Engineer: What surface of the target does the binder cover?

Analyst: A largely hydrophobic helical patch on a kinesin light chain from Omphalotaceae, with an adjoining loop and some charged and polar side chains. No binding data were gathered, so every structure and effect here comes from a prediction model.

Engineer: The target sequence is: MLEEEVLLLRKQVIGEQHPNTLTSINNLAMTYHHRGKLEEAEKLGEEVVLLCKQAIGEHHPKTLTSMNNLASIYHTCGKLQEANQLKKQLLLLST

The starting binder, a nanobody, is: QVQLVESGGGLVQPGRSLRLSCAASGYTLSDEVVAWYRQAPGKQRELVASIFTLDITLYADSVKGRFTISRDNGKNTVYLQMNSLKPEDTAVYYCNVVRDNYWGQGTQVTVSS

Predicted starting complex, target first:
């Protein structure tokens, strides 16, 4: 909990020196994933995918990257049906 | 039933500040991703800022360091503080609840000398 707050503050400070883009939020979701904060990674990953689809479209490379990352998070969480469904969506959107 | 109402727009000189509000009724904003978009005449609508459920924030590069998005759950309201306004910020600003795709009707911001 305290580690999460420190990480979020560091990301926000670093983000002020770097562009605050959809890529930065997706990287934060993967940081949560690597740190074992799986509930936070899943929630943020789902939210990033939704915002990307709306803001830049579901075919945009950054949207597809966010979906692939979320599939990895679902897999680590043991949510294999959700991971497979998302991979199917990725295949359809890539064509 | 669900209503998002943007307010706080207006005509201001470059370098001044405005604070936009997005107040919701019939819907609770505290557990939602909320985004501000803007649309200038003849241009596509663009994402300006968003606030996620963990209060993580995202900003477009064009507004970084000048705009701040925030949330007041007691008032069921999301704000956009816009400092150091430039003529390029002139647009209609829209509030959006991302999950269910609710939109307000927009508030005009005009930055002109």
């Amino acid at each position: 909990m305290l580690e999460e707050e420190v990480l979020l503050l560091r990301k926000q400070v670093i983000g002020e020196q770097h562009p605050n883009t959809l890529t930065s939020i997706n990287n934060l979701a993967m940081t949560y994933h690597h740190r074992g904060k799986l509930e936070e990674a899943e929630k943020l990953g789902e939210e990033v995918v939704l915002l990307c689809k709306q803001a830049i479209g579901e075919h945009h490379p950054k949207t597809l990257t966010s979906m692939n990352n979320l599939a990895s998070i679902y897999h680590t969480c043991g949510k294999l049906q959700e991971a497979n469904q998302l991979k199917k969506q990725l295949l359809l959107l890539s064509t | 039933q669900v209503q998002l109402v943007e307010s706080g727009g207006g005509l201001v000189q470059p370098g001044r500040s405005l604070r936009l509000s997005c107040a919701a009724s019939g819907y609770t904003l505290s557990d939602e991703v909320v985004a501000w978009y803007r649309q200038a005449p003849g241009k596509q609508r663009e994402l300006v800022a968003s606030i996620f459920t963990l209060d993580i924030t995202l900003y477009a590069d064009s507004v970084k360091g000048r705009f701040t998005i925030s949330r007041d759950n007691g008032k069921n309201t999301v704000y956009l503080q816009m400092n150091s306004l430039k003529p390029e910020d002139t647009a209609v600003y829209y509030c959006n609840v991302v999950r269910d795709n609710y939109w307000g009707q927009g508030t005009q911001v005009t930055v002109s000398s």

How do they meet?

Analyst: Numbering runs sequentially along each chain, with no antibody scheme. The binder's Phe52, in CDR2, rests on target Ile25, Leu44, Glu47, Val48 and Leu51. CDR1, CDR3 and framework residues add contacts around it. Each variant is compared with the parent sequence, the best design so far.

Engineer: What do Val33Asp in CDR1, Leu58Asn in CDR2 and Arg99Asp in CDR3 do together?

Analyst: The predicted effect is negative, and the parent sequence stays. Val33 lies against target Glu47, Leu58 covers Asn20, Thr21, Leu22 and Ile25, and Arg99 grazes Leu50. The variant has no reliable placement. Asp33 might repel Glu47 and Asn58 offers less nonpolar surface, but their effects cannot be separated.

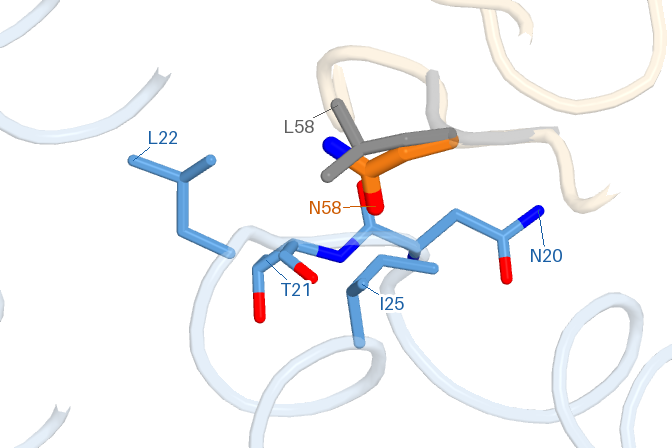
Leu58Asn overlaid on the parent pose near target Asn20, Thr21, Leu22 and Ile25, with the old side chain gray, the new one orange and target residues blue. Each close-up shows one of several predicted models, with close polar atoms joined by dashes; the text goes by what most predictions agree on, which may be fewer bonds.

Engineer: And Ala35Leu in CDR1, with Ser50Arg and Leu58Ile in CDR2?

Analyst: That variant underperforms in silico and is dropped. The small Ala35 and Ser50 both just reach target Leu51, so larger residues could crowd it. The model settles on no pose, leaving that a guess.

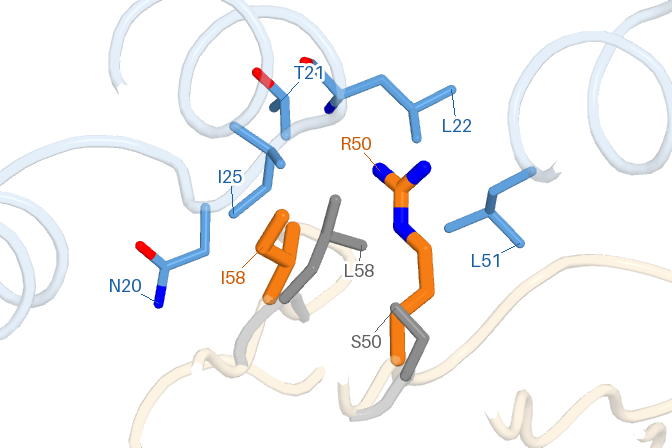
Leu58Ile and Ser50Arg overlaid on the parent pose, with target Thr21, Leu22, Ile25 and Leu51.

Engineer: What about Leu58Ile alone?

Analyst: It is more likely to bind, by the model, and becomes the parent sequence. Isoleucine gives up target Asn20, keeps Thr21, Leu22 and Ile25, and reaches Leu51. Branching nearer the backbone may suit this nonpolar spot. The binder's Asp31 also gains a salt bridge with target Lys43. The previous loss therefore probably involves Ala35Leu, Ser50Arg or both.

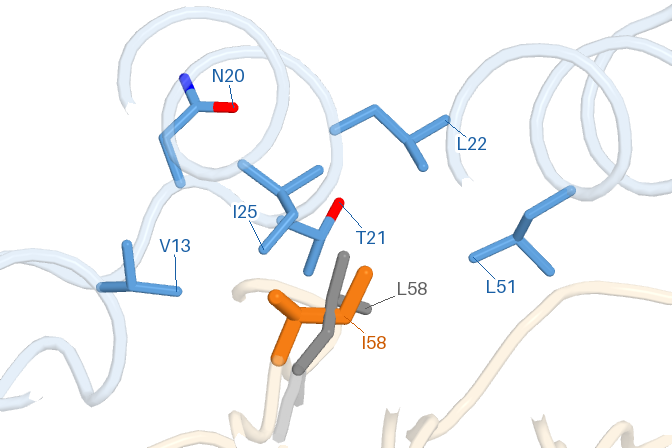
Leu58Ile with target Thr21, Leu22, Ile25 and Leu51.

Engineer: How does Asn101His in CDR3 fare?

Analyst: It is far inferior by the score, so Asn101 stays. In the parent sequence its amide hydrogen-bonds to target Gln54. A bulkier ring may not reproduce that geometry, though the variant has no dependable pose to check.

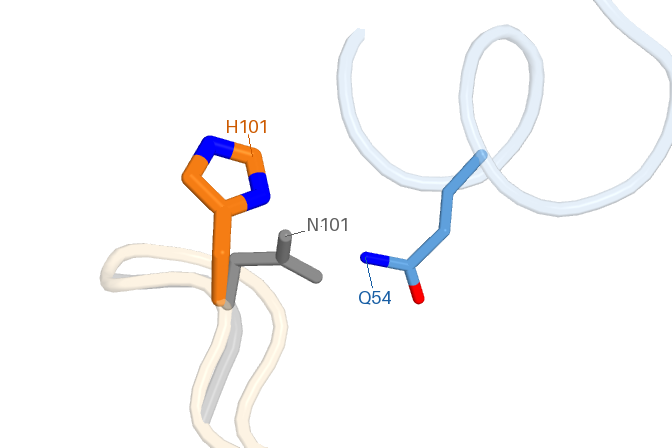
Asn101His overlaid on the parent pose beside target Gln54.

Engineer: And Leu54Gly in CDR2?

Analyst: The predicted effect is strongly negative, and we keep leucine. It leans on target Tyr32 in this parent sequence. Glycine removes the side chain and loosens the backbone, either of which might explain why the binder finds no convincing position.

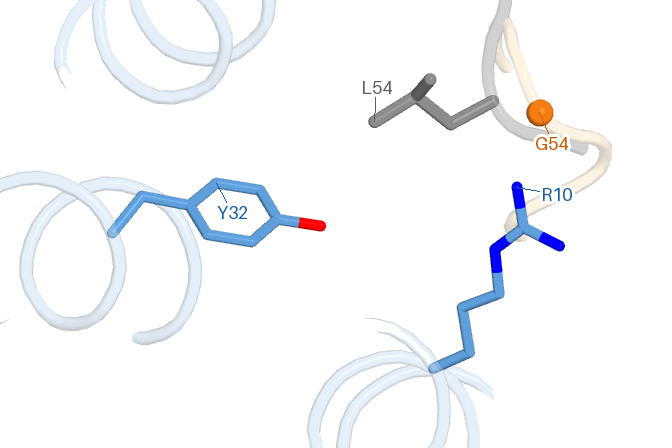
Leu54Gly overlaid on the parent pose, with target Arg10 and Tyr32.

Engineer: What happens with Phe52Tyr, also in CDR2?

Analyst: The variant is much less likely to bind, by the model, and is discarded. Phe52 sits among target Ile25, Leu44, Val48, Leu51 and the stem of Glu47. Tyrosine adds only a hydroxyl, yet no credible complex emerges. That polar group probably lacks room or a partner in such oily surroundings.

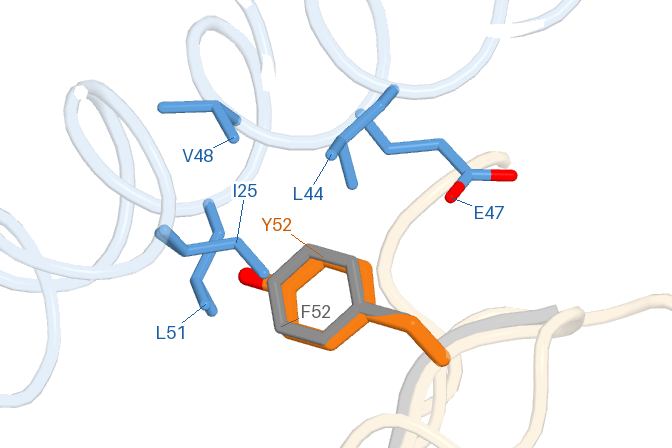
Phe52Tyr overlaid on the parent pose among target Ile25, Leu44, Glu47, Val48 and Leu51.

Engineer: What about Ile56Leu in the same loop?

Analyst: It underperforms in silico, so Ile56 remains. Isoleucine touches target Ile25 and Leu28, while leucine keeps both and adds Leu44. The contacts do not explain the loss.

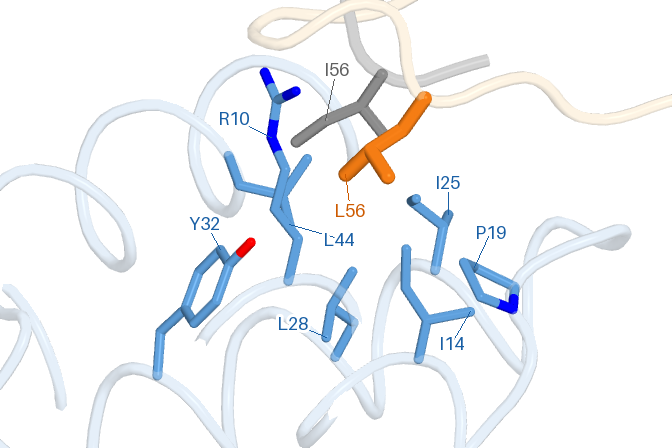
Ile56Leu with target residues including Ile25, Leu28 and Leu44.

Engineer: How do Glu32His and Val33Leu in CDR1 compare?

Analyst: The pair is superior by the score, and both are carried forward. Leu33 keeps valine's contact with target Glu47 and extends to Leu51, while position 32 has no lasting contact before or after. The salt bridge from binder Asp31 to target Lys43 disappears, so it seems dispensable. Leucine's reach is a plausible benefit, but removing a negative charge near an acidic surface could also help.

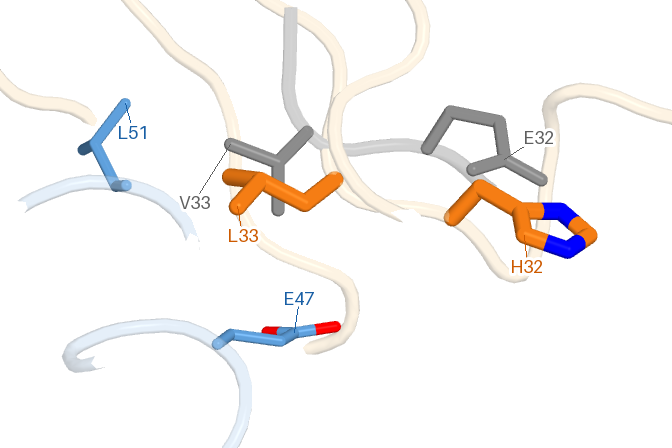
Val33Leu and Glu32His with target Glu47 and Leu51.

Engineer: Next, Asp31Thr in CDR1, Thr53Ala in CDR2 and Arg99Tyr in CDR3?

Analyst: Together they underperform badly in silico and are left behind, with no trustworthy pose. In the parent sequence, Asp31 brushes target Lys43, and Arg99 rests on Leu50 near the like charge of Lys43. Thr53 touches Lys43 and hydrogen-bonds to Glu47 through both backbone and side chain. Alanine lacks that hydroxyl, a possible cause, though not an isolated one.

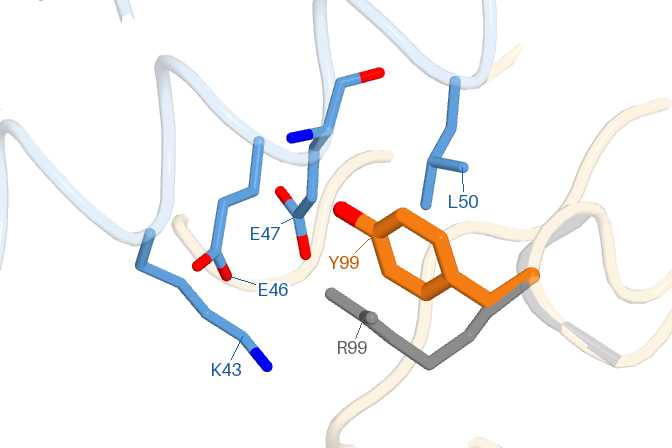
Arg99Tyr overlaid on the parent pose near target Lys43, Glu46, Glu47 and Leu50.

Engineer: And Leu54Ile in CDR2 with Asn101Glu in CDR3?

Analyst: The predicted effect is large and negative, and neither is kept. Position 54 trades target Glu40 for Leu44 and a backbone hydrogen bond to Arg10. Glu101 loses asparagine's now faint contact with target Gln54. The binder's Ile56 moves from target Leu28 toward Leu9, and its framework Leu47 leaves target Ala55. The new contacts apparently do not repay this rearrangement.

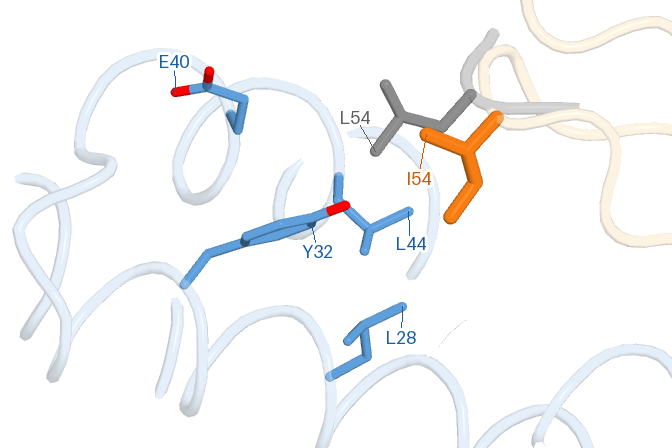
Leu54Ile with target Leu28, Tyr32, Glu40 and Leu44.

Engineer: What do Ile58Pro and Tyr59Glu do in CDR2?

Analyst: They make binding far less likely, by the model, so the parent sequence stands. Ile58 covers target Thr21, Ile25 and Leu51, and Tyr59 has a backbone hydrogen bond involving target His18. Proline could distort this stretch and glutamate swaps a ring for a charge, but the variant's placement is too uncertain to tell which matters.

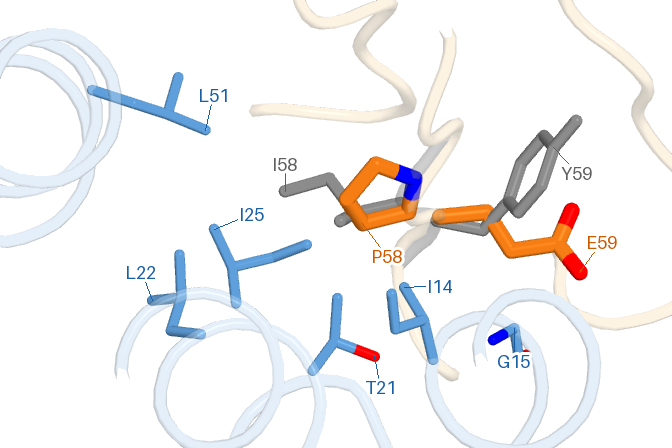
Ile58Pro and Tyr59Glu overlaid on the parent pose near target Thr21, Leu22, Ile25 and Leu51.

Engineer: And Leu33Val in CDR1 with Tyr59Trp in CDR2?

Analyst: This variant is markedly inferior by the score and is set aside. The pose shifts. Val33 keeps target Glu47 but exchanges Leu51 for Leu50, and Trp59 only skims Glu16 and Gln17 in place of the His18 bond. The binder's Ile58 leaves target Thr21 and Ile25, and framework Tyr37 loses its hydrogen bond to target Gln54. Earlier parent sequences tolerate Val33, so the larger ring is a reasonable suspect.

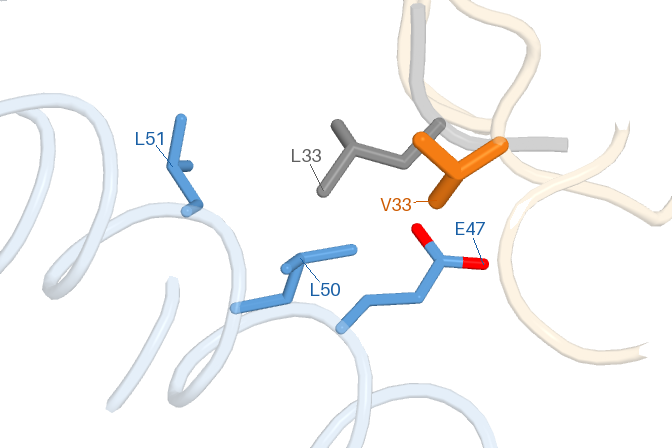
Leu33Val with target Glu47, Leu50 and Leu51.

Engineer: What about Leu54His and Tyr59Asn in CDR2, plus Asn96Leu in CDR3?

Analyst: They underperform by a wide margin in silico and go no further. His54 leaves target Glu40 and hardly reaches Arg10. Asn59 exchanges the His18 bond for a backbone pairing with target Asn20. Leu96 touches target Gln54 but cannot hydrogen-bond as asparagine does, and binder Tyr37 loses its bond there too. Leaving that glutamine without these partners may be part of the cost.

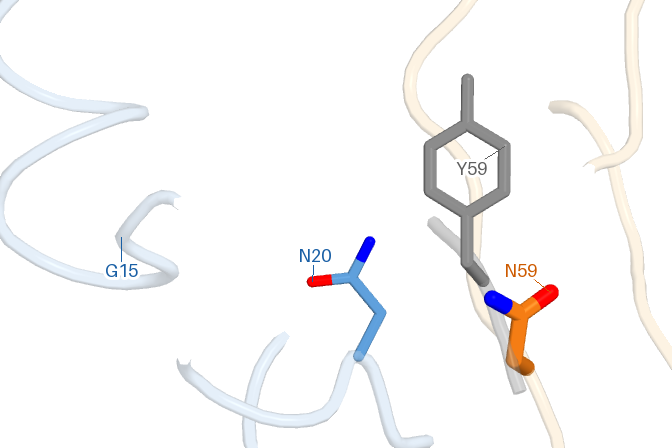
Tyr59Asn with target Gly15 and Asn20.

Engineer: And Asp31Gly in CDR1, Asp55Glu in CDR2 and Asn101Arg in CDR3?

Analyst: The predicted effect is sharply negative, and the parent sequence is retained. Asp31 only grazes target Lys43, Asn101 only grazes Gln54, and Asp55 has no steady partner. Such light contacts do not explain why the variant lacks a reliable pose. These residues may help shape the loops.

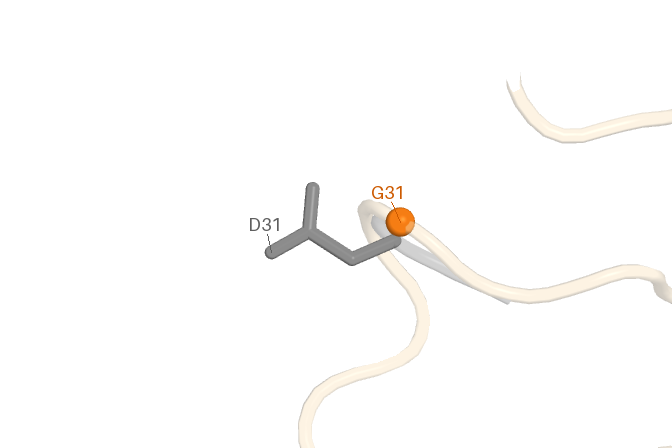
Asp31Gly overlaid on the parent pose, with no target residue near enough to draw.

Engineer: How about Thr53Ser, Ile56Val and Ile58Val, all in CDR2?

Analyst: This variant outperforms the parent sequence in silico and replaces it. Ser53 packs less against target Glu47 but keeps its hydrogen bonds there and its contact with Lys43. Val56 retains Leu28 while releasing Ile25 and Leu44. Val58 keeps Thr21 and Ile25 and swaps Leu51 for Asn20. The binder's Leu47 gains target Leu22, while Phe52 loses Ile25. Smaller side chains may let the loop seat better, but this comparison credits none individually.

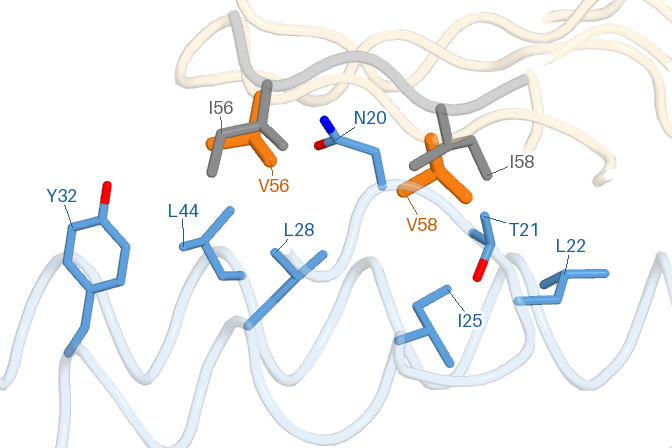
Ile58Val and Ile56Val with target Asn20, Thr21, Ile25 and Leu28.

Engineer: What if Ser53Thr and Val56Ile reverse two of those?

Analyst: The predicted effect is about neutral, so Ser53 and Val56 stay. Thr53 keeps the hydrogen bonds to target Glu47 and packs there instead of on Lys43. Ile56 adds Ile25, Tyr32 and Leu44 to Leu28, with no evident benefit. Since Val58 remains, it probably accounts for much of the previous gain.

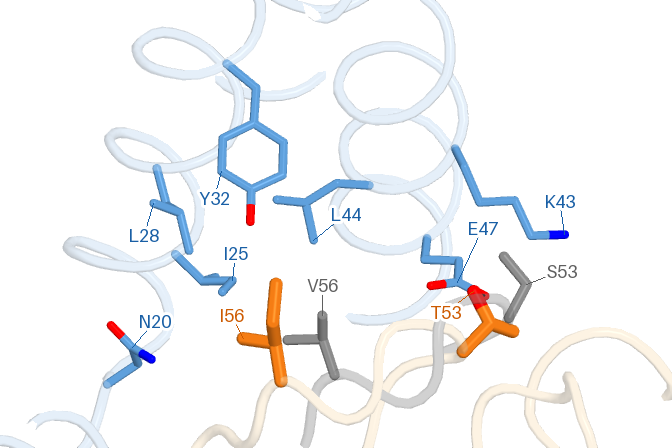
Val56Ile and Ser53Thr with target Ile25, Leu28, Tyr32, Lys43, Leu44 and Glu47.

Engineer: And Leu54Gly on this parent sequence?

Analyst: Binding is again much less likely, by the model, and leucine stays. It now lies across target Glu40 and Leu44, and with glycine no firm pose appears. Since the variants with isoleucine or histidine also lose, albeit alongside other replacements, leucine's particular shape may matter.

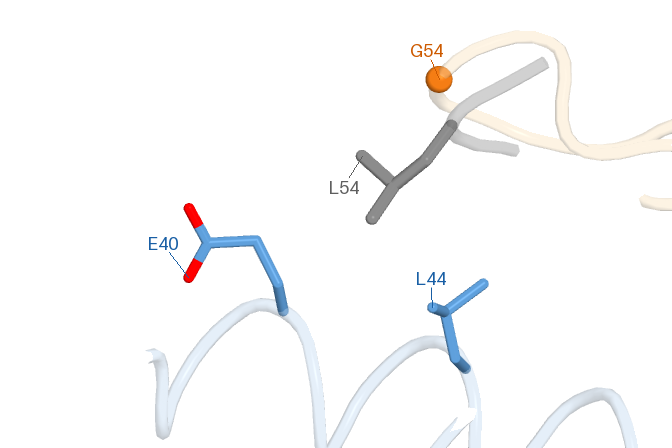
Leu54Gly overlaid on the parent pose beside target Glu40 and Leu44.

Engineer: What do Leu33Ile in CDR1, Tyr59Phe in CDR2 and Asn96Arg in CDR3 give?

Analyst: A variant far inferior by the score, which is not kept and cannot be placed with confidence. In the parent sequence, Leu33 covers target Glu47 and Leu51, Tyr59 pairs backbone to backbone with Asn20, and Asn96 hydrogen-bonds to Gln54. Phenylalanine could in principle keep the backbone bond, whereas arginine may be too long to stand in for asparagine. The blame remains unresolved.

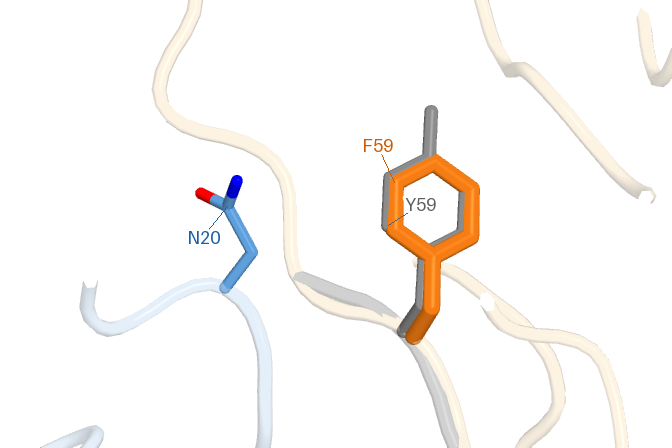
Tyr59Phe overlaid on the parent pose beside target Asn20.

Engineer: Which design comes out best overall?

Analyst: The one carrying Glu32His, Val33Leu, Thr53Ser, Ile56Val and Leu58Val. It is far more likely to bind than the start, by the model, and its predicted interface is confident. Its sequence is: QVQLVESGGGLVQPGRSLRLSCAASGYTLSDHLVAWYRQAPGKQRELVASIFSLDVTVYADSVKGRFTISRDNGKNTVYLQMNSLKPEDTAVYYCNVVRDNYWGQGTQVTVSS

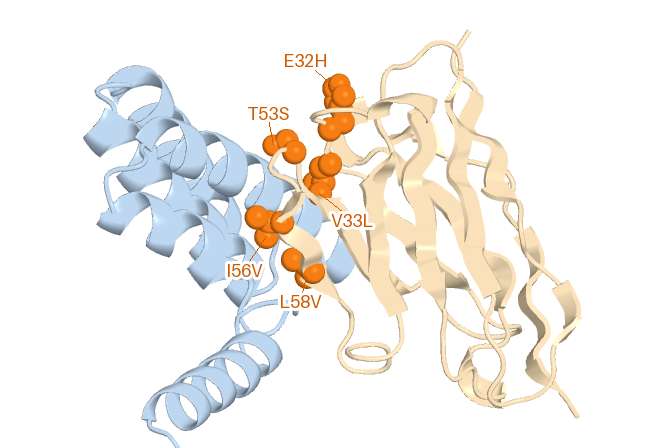
The final complex, with the target pale blue, the binder pale orange and side chains that differ from the start as orange spheres.

Engineer: So what does this target want from a binder?

Analyst: The predictions favor a closely fitted hydrophobic center. Binder Phe52 sits on target Leu44, Val48 and Leu51, with Leu33, framework Leu47 and Val98 also gathered around Leu51. Leucine is favored at binder position 54, over target Glu40 and Leu44. Compact side chains branched near the backbone suit positions 56 and 58: valine or isoleucine against target Leu28, and valine against Thr21 and Ile25.

At the polar edges, the predictions favor serine or threonine at binder position 53 for target Glu47, Tyr37 and Asn96 for target Gln54, and Tyr59 beside the target loop. They argue against tyrosine at binder position 52, glycine at 54, leucine at 56 and histidine at 101. Bulk at 35 or 50 and replacements at 59 or 96 also look risky, though that evidence comes only from combined changes. Extra contacts alone do not reliably improve predicted binding.